# A nanobody against barstar, replacement by replacement

Our starting design was a 120-residue nanobody modelled against a helix and a neighbouring strand of its target, barstar from Auraticoccus. Barstar is known as the inhibitor of the ribonuclease barnase.

Target sequence: MSDPASLLEGTDRAAVVRALGAPQEVAEELALVGWTVAWLPPVTDLDAFYAALGEVLGRRHLGANLDALWDVLGDLTAPTVLLWPGWDELAVADPRGTARLLRVLEQRAADPGLAPVATVLL

Starting nanobody: QVQLQESGGGLVQAGGSLRLSCAASGSTLSNHVVGWYRQAPGKEREQVAGITGFNRTKYADSVKGRFTISRDNDTVYLQMNSLKPEDTAVYYCAAIEFNIGPVVPRRRYWGQGTQVTVSS

Predicted complex (target, then binder):
């Protein structure tokens, strides 16, 4: 099983990484290190992605757009990892929409001024 | 309702050993990520060791090679060898359950703590 080595060393650095492994096992390893794990389901369209994200993050009025994504990720105050098994189902269904989402997640992960927000694509 | 119970603390001379136990009353600890934490007076609580439901482990650098975390289905143990006065603290176990599925992550459940005192 491939591990995202930097995310398993601590919670002070974030990245968007691809990994292999059973989602339960990956979630437990990330939690062991101290990450708050936000476990996303597979989805096949952007509206479903934003609905799932809102539910997992406790944001019932999350808009389905990249500005809302940026804002909700900016509001997180604890080191958080988005664990996304089956991310490729959206990538197949909407390649451009997925690419835009991933760029925002990468930009958020690179921001040293905010609580770390990482993403693990399974 | 899951409640955690620590046991095995006490007074021991430097160089000695203790074995701590953490059990959940009314449930098992399978599918839990369990950690041992400690807090000395005037210091912040720190993680000493942790173990997943799949037996992956992590240790603080200060205890590597001296402490061993292990588990059976119902109980998580911390074997503490070569104890030093600096290990004196209240030790807590804490657990997160992951067998409920993908929902908002739950907060850690904490035990009441057990005192470990290492005399020189």
């Amino acid at each position: 099983m491939s591990d995202p080595a930097s995310l398993l060393e601590g919670t002070d650095r974030a990245a968007v990484v691809r990994a292999l492994g059973a989602p339960q096992e990956v979630a437990e390893e990330l939690a062991l290190v101290g990450w708050t794990v936000a476990w996303l389901p597979p989805v096949t369209d952007l509206d479903a992605f934003y609905a799932a994200l809102g539910e997992v993050l406790g944001r019932r009025h999350l808009g389905a757009n990249l500005d809302a994504l940026w804002d909700v990720l900016g509001d997180l105050t604890a080191p958080t990892v988005l664990l996304w098994p089956g991310w490729d189902e959206l990538a197949v269904a909407d390649p451009r929409g997925t690419a835009r989402l991933l760029r925002v997640l990468e930009q958020r992960a690179a921001d040293p001024g905010l609580a770390p927000v990482a993403t693990v694509l399974l | 309702q899951v409640q955690l119970q620590e046991s095995g603390g006490g007074l021991v001379q430097a160089g000695g050993s203790l074995r701590l136990s953490c059990a959940a009353s009314g449930s098992t600890l399978s599918n839990h990520v369990v950690g041992w934490y400690r807090q000395a007076p005037g210091k912040e609580r720190e993680q000493v060791a942790g173990i997943t439901g799949f037996n992956r482990t992590k240790y603080a650098d200060s205890v590597k090679g001296r402490f061993t975390i292990s588990r059976d289905n119902d109980t998580v143990y911390l074997q503490m060898n070569s104890l030093k006065p600096e290990d004196t603290a209240v030790y807590y176990c804490a657990a997160i359950e992951f067998n409920i599925g993908p929902v908002v992550p739950r907060r850690r459940y904490w035990g009441q703590g057990t005192q470990v005192t290492v005399s020189s």

All the structures here were predicted, and every effect was computed from the modelled interface, with nothing measured. Numbering runs sequentially along each chain and follows no antibody scheme.

Much of the interface gathered around two residues of the target helix, E28 and L32. The binder's V33, in CDR1, and T52, in CDR2, rested on both. Further along CDR2, the backbone of G53 hydrogen-bonded to target E28, and F54 lay across target Q24, E25 and E28. Binder R56 formed a salt bridge with target E29, while K58 leaned on L32 and the target's own V33.

In CDR3, F98 covered target A27, E28 and A31 and made a backbone hydrogen bond to Q24. Binder V104 met target V56, P105 met target T36 and V37, and R108 hydrogen-bonded to the backbone of target A31. This was our first working design.

## G50Y + F54V

The G50Y + F54V mutant was predicted to bind far more loosely than the working design. Binder G50 had only grazed target L32, whereas F54 had spread its ring over the helix. The mutant had no reliable pose. Crowding at 50 or lost packing at 54 could have been responsible, and the pair did not tell us which.

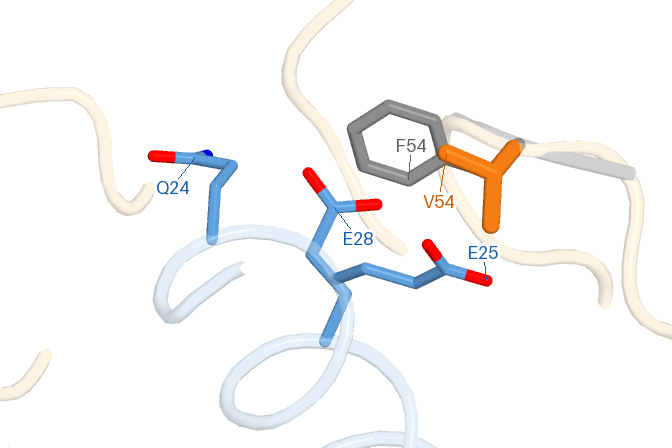
F54V laid onto the earlier pose, with the old side chain gray, the new one orange, and target Q24, E25 and E28 blue. Dashes in these pictures mark polar contacts in a single prediction; the text follows the consensus of the predictions, so the two can differ.

## G50R

With G50R alone, the binder's predicted hold was far weaker. A long, charged arginine replaced the glycine beside target L32, and no dependable complex emerged. Glycine may have mattered here simply because it took up so little room.

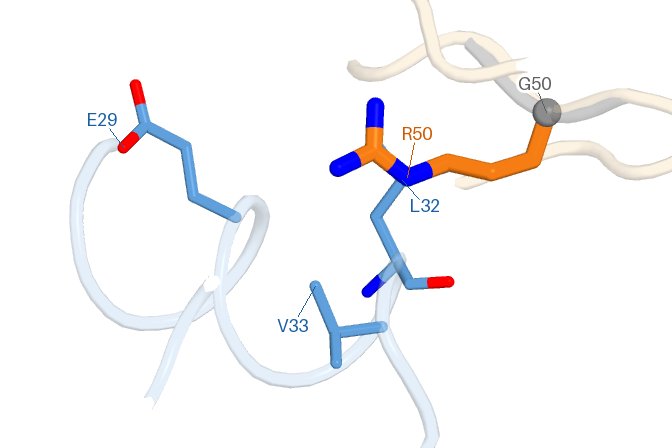
G50R laid onto the earlier pose, near target E29, L32 and V33.

## F54Y

F54Y was computed to be unfavorable for binding. Tyrosine only added a hydroxyl to the ring that had covered target Q24, E25 and E28, yet the binder's placement became uncertain. Perhaps that polar group was hard to accommodate against the helix.

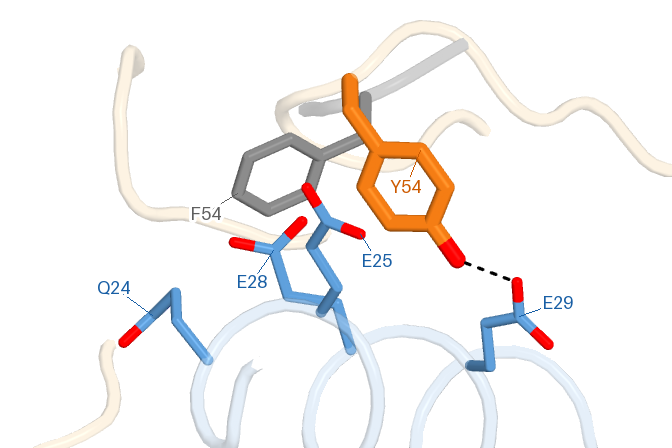
F54Y beside target Q24, E25, E28 and E29.

## I100Y

The modelled interaction benefited from I100Y. The isoleucine in CDR3 had made no lasting contact, but the tyrosine lay against target Q24. Its longer, flatter side chain plausibly reached a surface that isoleucine could not. Y100 became part of the working design.

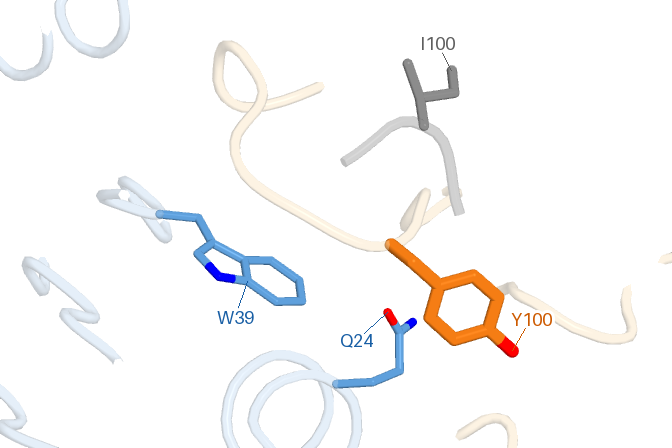
I100Y with target Q24 and W39, the old binder laid onto the new pose.

## T52K + R56K

T52K + R56K was expected to bind much more loosely than the working design. Binder T52 had sat on target E28 and L32, and R56 on E29. Lysines might seem natural partners for an acidic helix, but this mutant could not be placed with confidence. Shape may have counted for more than charge, although we could not blame either replacement alone.

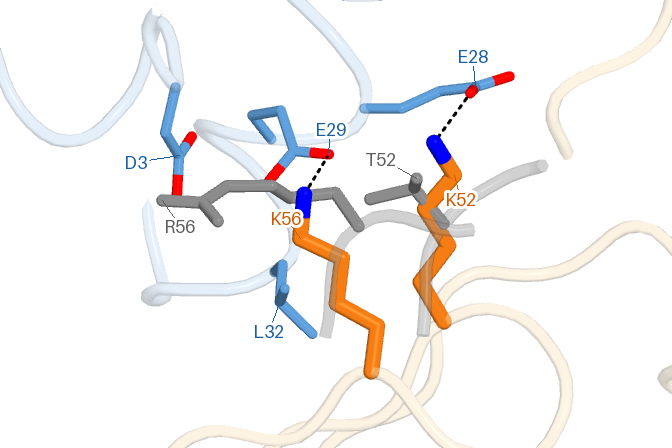
T52K + R56K with target D3, E28, E29 and L32.

## V33M

In the V33M mutant, the binder's computed grip was much weaker. Its valine had nestled among target E28, A31 and L32, and methionine gave no trustworthy pose. Since both are hydrophobic, the site probably depended on valine's short, branched shape.

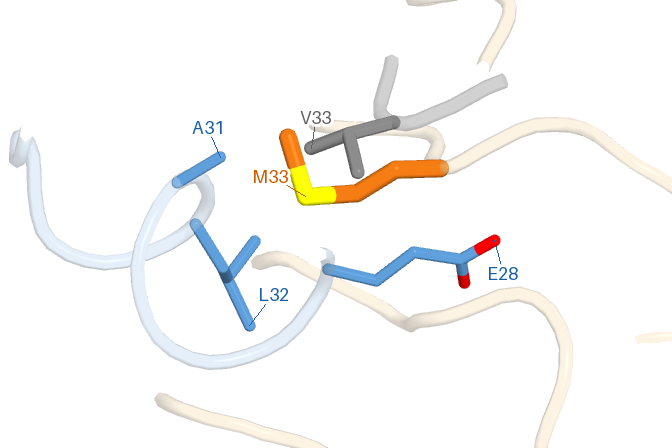
Binder V33M with target E28, A31 and L32.

## V33H + F98M

V33H + F98M was predicted to be strongly unfavorable. Both original residues had touched target E28 and A31, and F98 had also reached A27 and V37. The new contacts could not be read reliably. A larger residue at binder position 33 may again have fitted poorly, but its effect could not be separated from that of F98M.

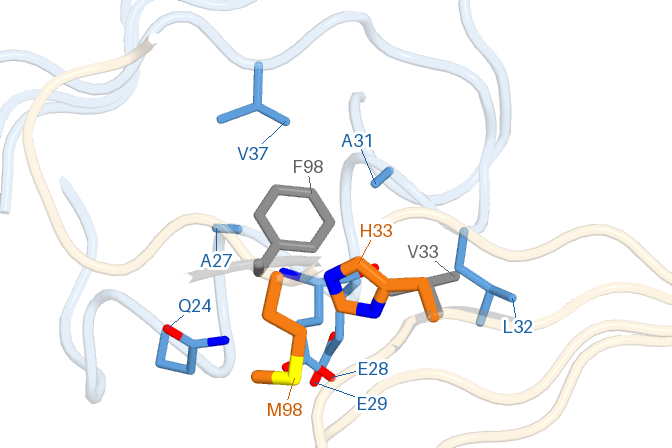
V33H + F98M laid onto the earlier pose, with target residues including A27, E28, A31 and L32.

## T52A

The predicted interaction suffered badly with T52A. Alanine lacks the hydroxyl and methyl groups of the threonine that had fitted against target E28 and L32, and the mutant found no convincing pose. This suggested that the space at 52 needed filling.

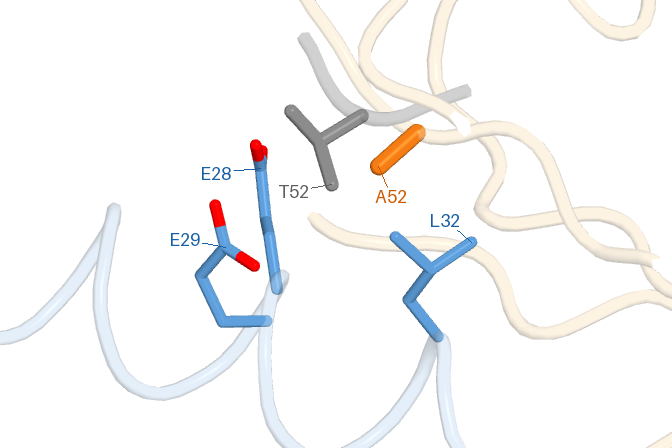
T52A beside target E28, E29 and L32.

## I51K

I51K was modelled as a looser binder than the working design. Both isoleucine and lysine only brushed target L32. Elsewhere, binder R56 gained a salt bridge to target D3, K58 gained packing on target V33, and R106 gained a hydrogen bond to the backbone of target W35, while P105 lost target T36. These contacts did not explain the decline. Lysine may have disturbed the nanobody's own packing beneath CDR2.

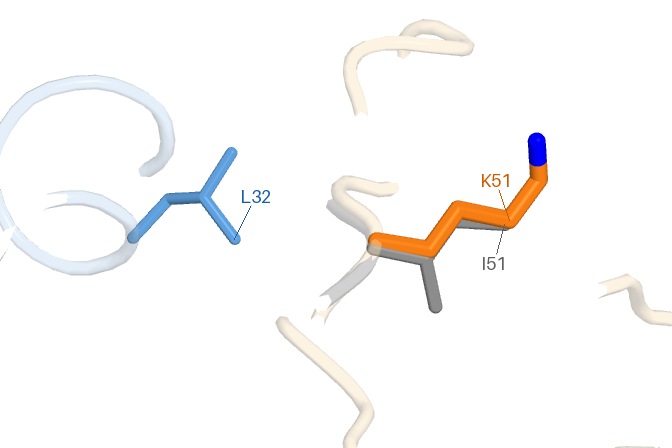
I51K near target L32.

## F98A

With F98A, the binder's predicted hold was stronger. Alanine stayed against target A27 and E28 but gave up A31 and V37, and its backbone hydrogen bond moved from target Q24 to W39.

Further along the loop, binder V103 settled on target T36 and A38 and formed a backbone-to-backbone hydrogen bond with target V56. Meanwhile, P102 left target P41 and P105 left target T36. Removing the ring apparently let CDR3 reseat along the strand, so even a well-connected side chain could be dispensable. We carried A98 forward with Y100.

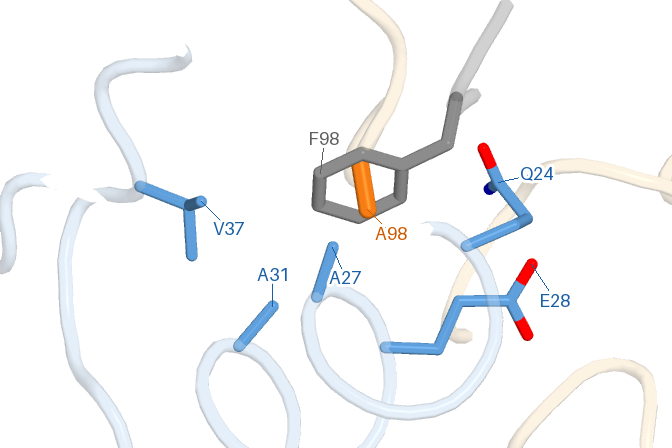
F98A with target Q24, A27, E28, A31 and V37.

## G50E

G50E was computed to be highly unfavorable for binding. With glutamate replacing the glycine next to target L32, the pose was no longer credible. Acidic and basic side chains had now each failed here alone, which pointed to lack of space more than to the sign of the charge.

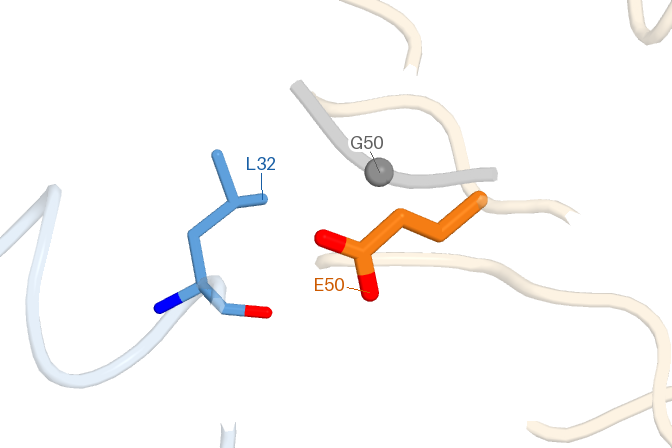
G50E near target L32.

## V104S + P105R

The interaction was predicted to benefit from V104S + P105R. In the working design, binder V104 had touched target L57, and P105 had no stable partner. Neither new residue made a persistent contact, so the contacts left the gain unexplained. A more polar, flexible stretch may have suited the loop. Both replacements joined the working design.

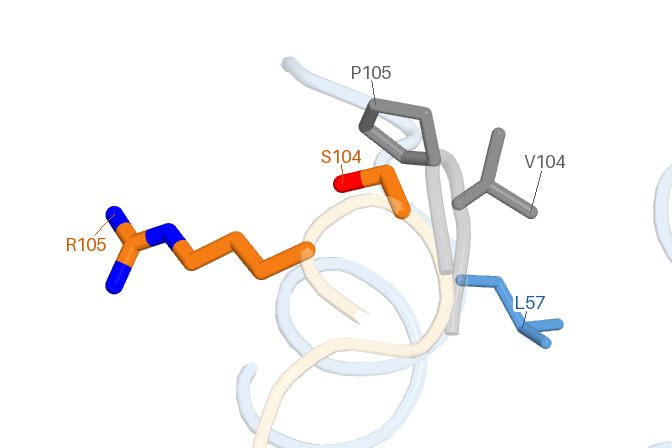
V104S + P105R with target L57.

## I51Y + K58Q

I51Y + K58Q was expected to bind far more loosely than the working design. Binder I51 had skimmed target L32 and K58 had lain against it, but the mutant's position was unresolved. An aromatic ring might have distorted CDR2, or glutamine might have covered the leucine less well than lysine's long hydrocarbon stem.

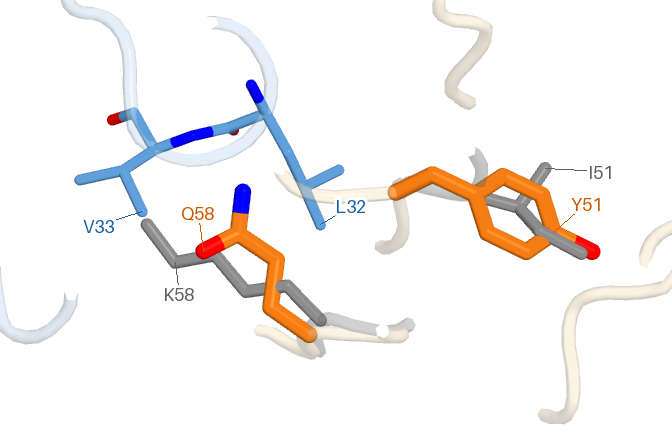
I51Y + K58Q laid onto the earlier pose, with target L32 and V33.

## P102G

In the P102G mutant, the modelled hold was weaker. Proline had made only glancing contact with target E55 and V56, as glycine did with W39 and V56. Next door, however, binder V103 lost its packing on target T36 and its backbone hydrogen bond with V56. Proline's rigidity had probably held that neighbour in place.

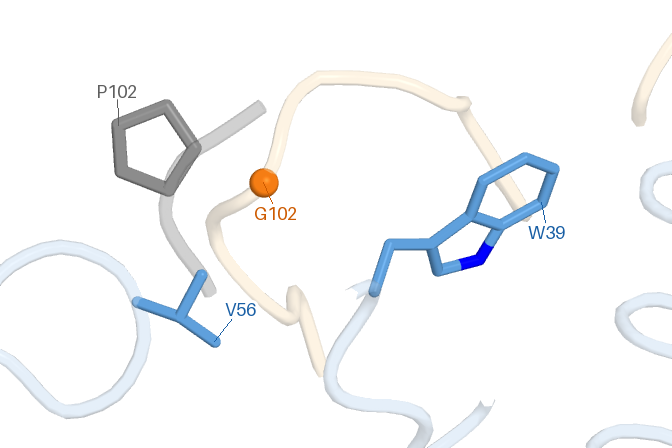
P102G with target W39 and V56, the old binder laid onto the new pose.

## T57S

T57S was predicted to be about neutral for binding. Threonine and serine both lay at the fringe of target L32, so the lost methyl group seemed to matter little. The working design kept T57.

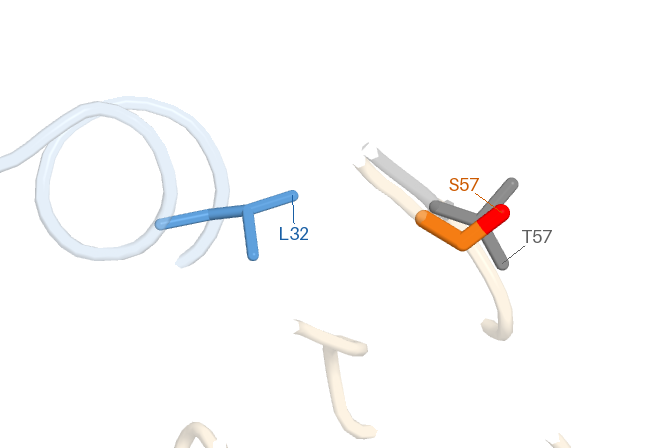
T57S near target L32.

## N31G + N99R

The computed interaction benefited from N31G + N99R. Binder N31 had packed against target Q24 and hydrogen-bonded to it, whereas glycine merely grazed Q24 and E28. At binder position 99, both asparagine and arginine hardly touched target Q24 and W39. The contacts did not account for the gain. Extra freedom in CDR1 or positive charge near an acidic surface might have helped, but neither replacement was tested alone. We kept both.

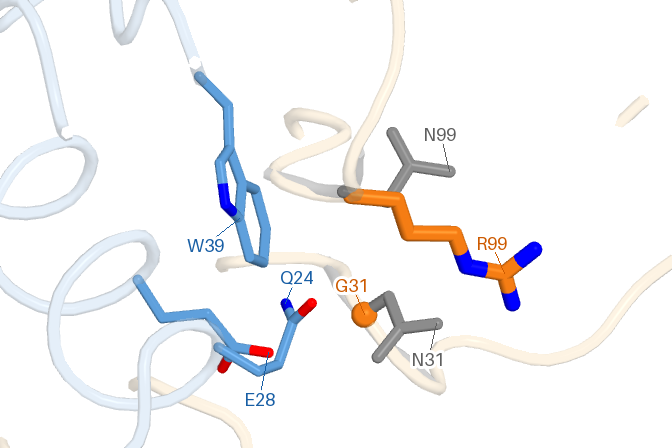
N31G + N99R with target Q24, E28 and W39.

## N31G + F98A + N99R + I100Y + V104S + P105R

Together, these replacements made the best design overall. It had a confidently modelled interface and was predicted to bind far better than the start.

Final nanobody: QVQLQESGGGLVQAGGSLRLSCAASGSTLSGHVVGWYRQAPGKEREQVAGITGFNRTKYADSVKGRFTISRDNDTVYLQMNSLKPEDTAVYYCAAIEARYGPVSRRRRYWGQGTQVTVSS

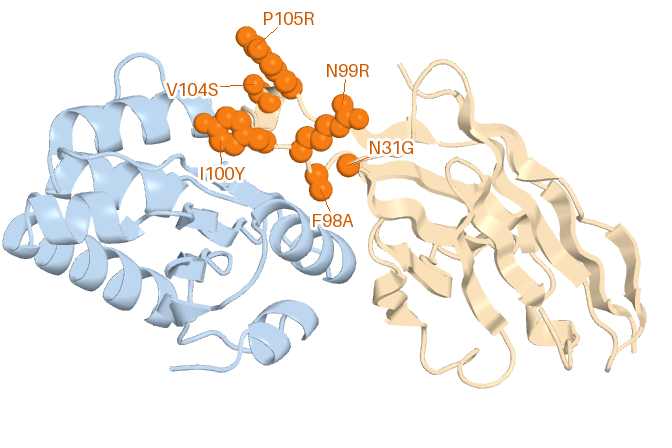
The whole final complex, with the target pale blue, the binder pale orange, and side chains that differ from the start as orange spheres.

So what did this target want from a binder? Against its helix, the predictions favored the original close fit: compact, branched V33 and T52 on target E28 and L32, the G53 backbone bonded to E28, and a plain phenyl ring at 54. The long, basic R56 and K58 completed that patch, though each was changed only in a pair.

In CDR3, the predictions favored a small residue at 98, an aromatic at 100 and a rigid proline at 102. In the final model, the A98 backbone bonded to target Q24, and Y100 rested on target W39. Binder V103 held target T36, A38 and V56, and R106 hydrogen-bonded to the backbone of target V37. The binder's S104 with R105, and G31 with R99, were favored as pairs despite little direct contact.

The predictions argued against adding a bulky side chain at binder position 50, enlarging V33, trimming T52, charging I51, adding a hydroxyl to F54 or loosening P102. Overall, they favored preserving the snug patch around target E28 and L32 while reshaping CDR3 beside it.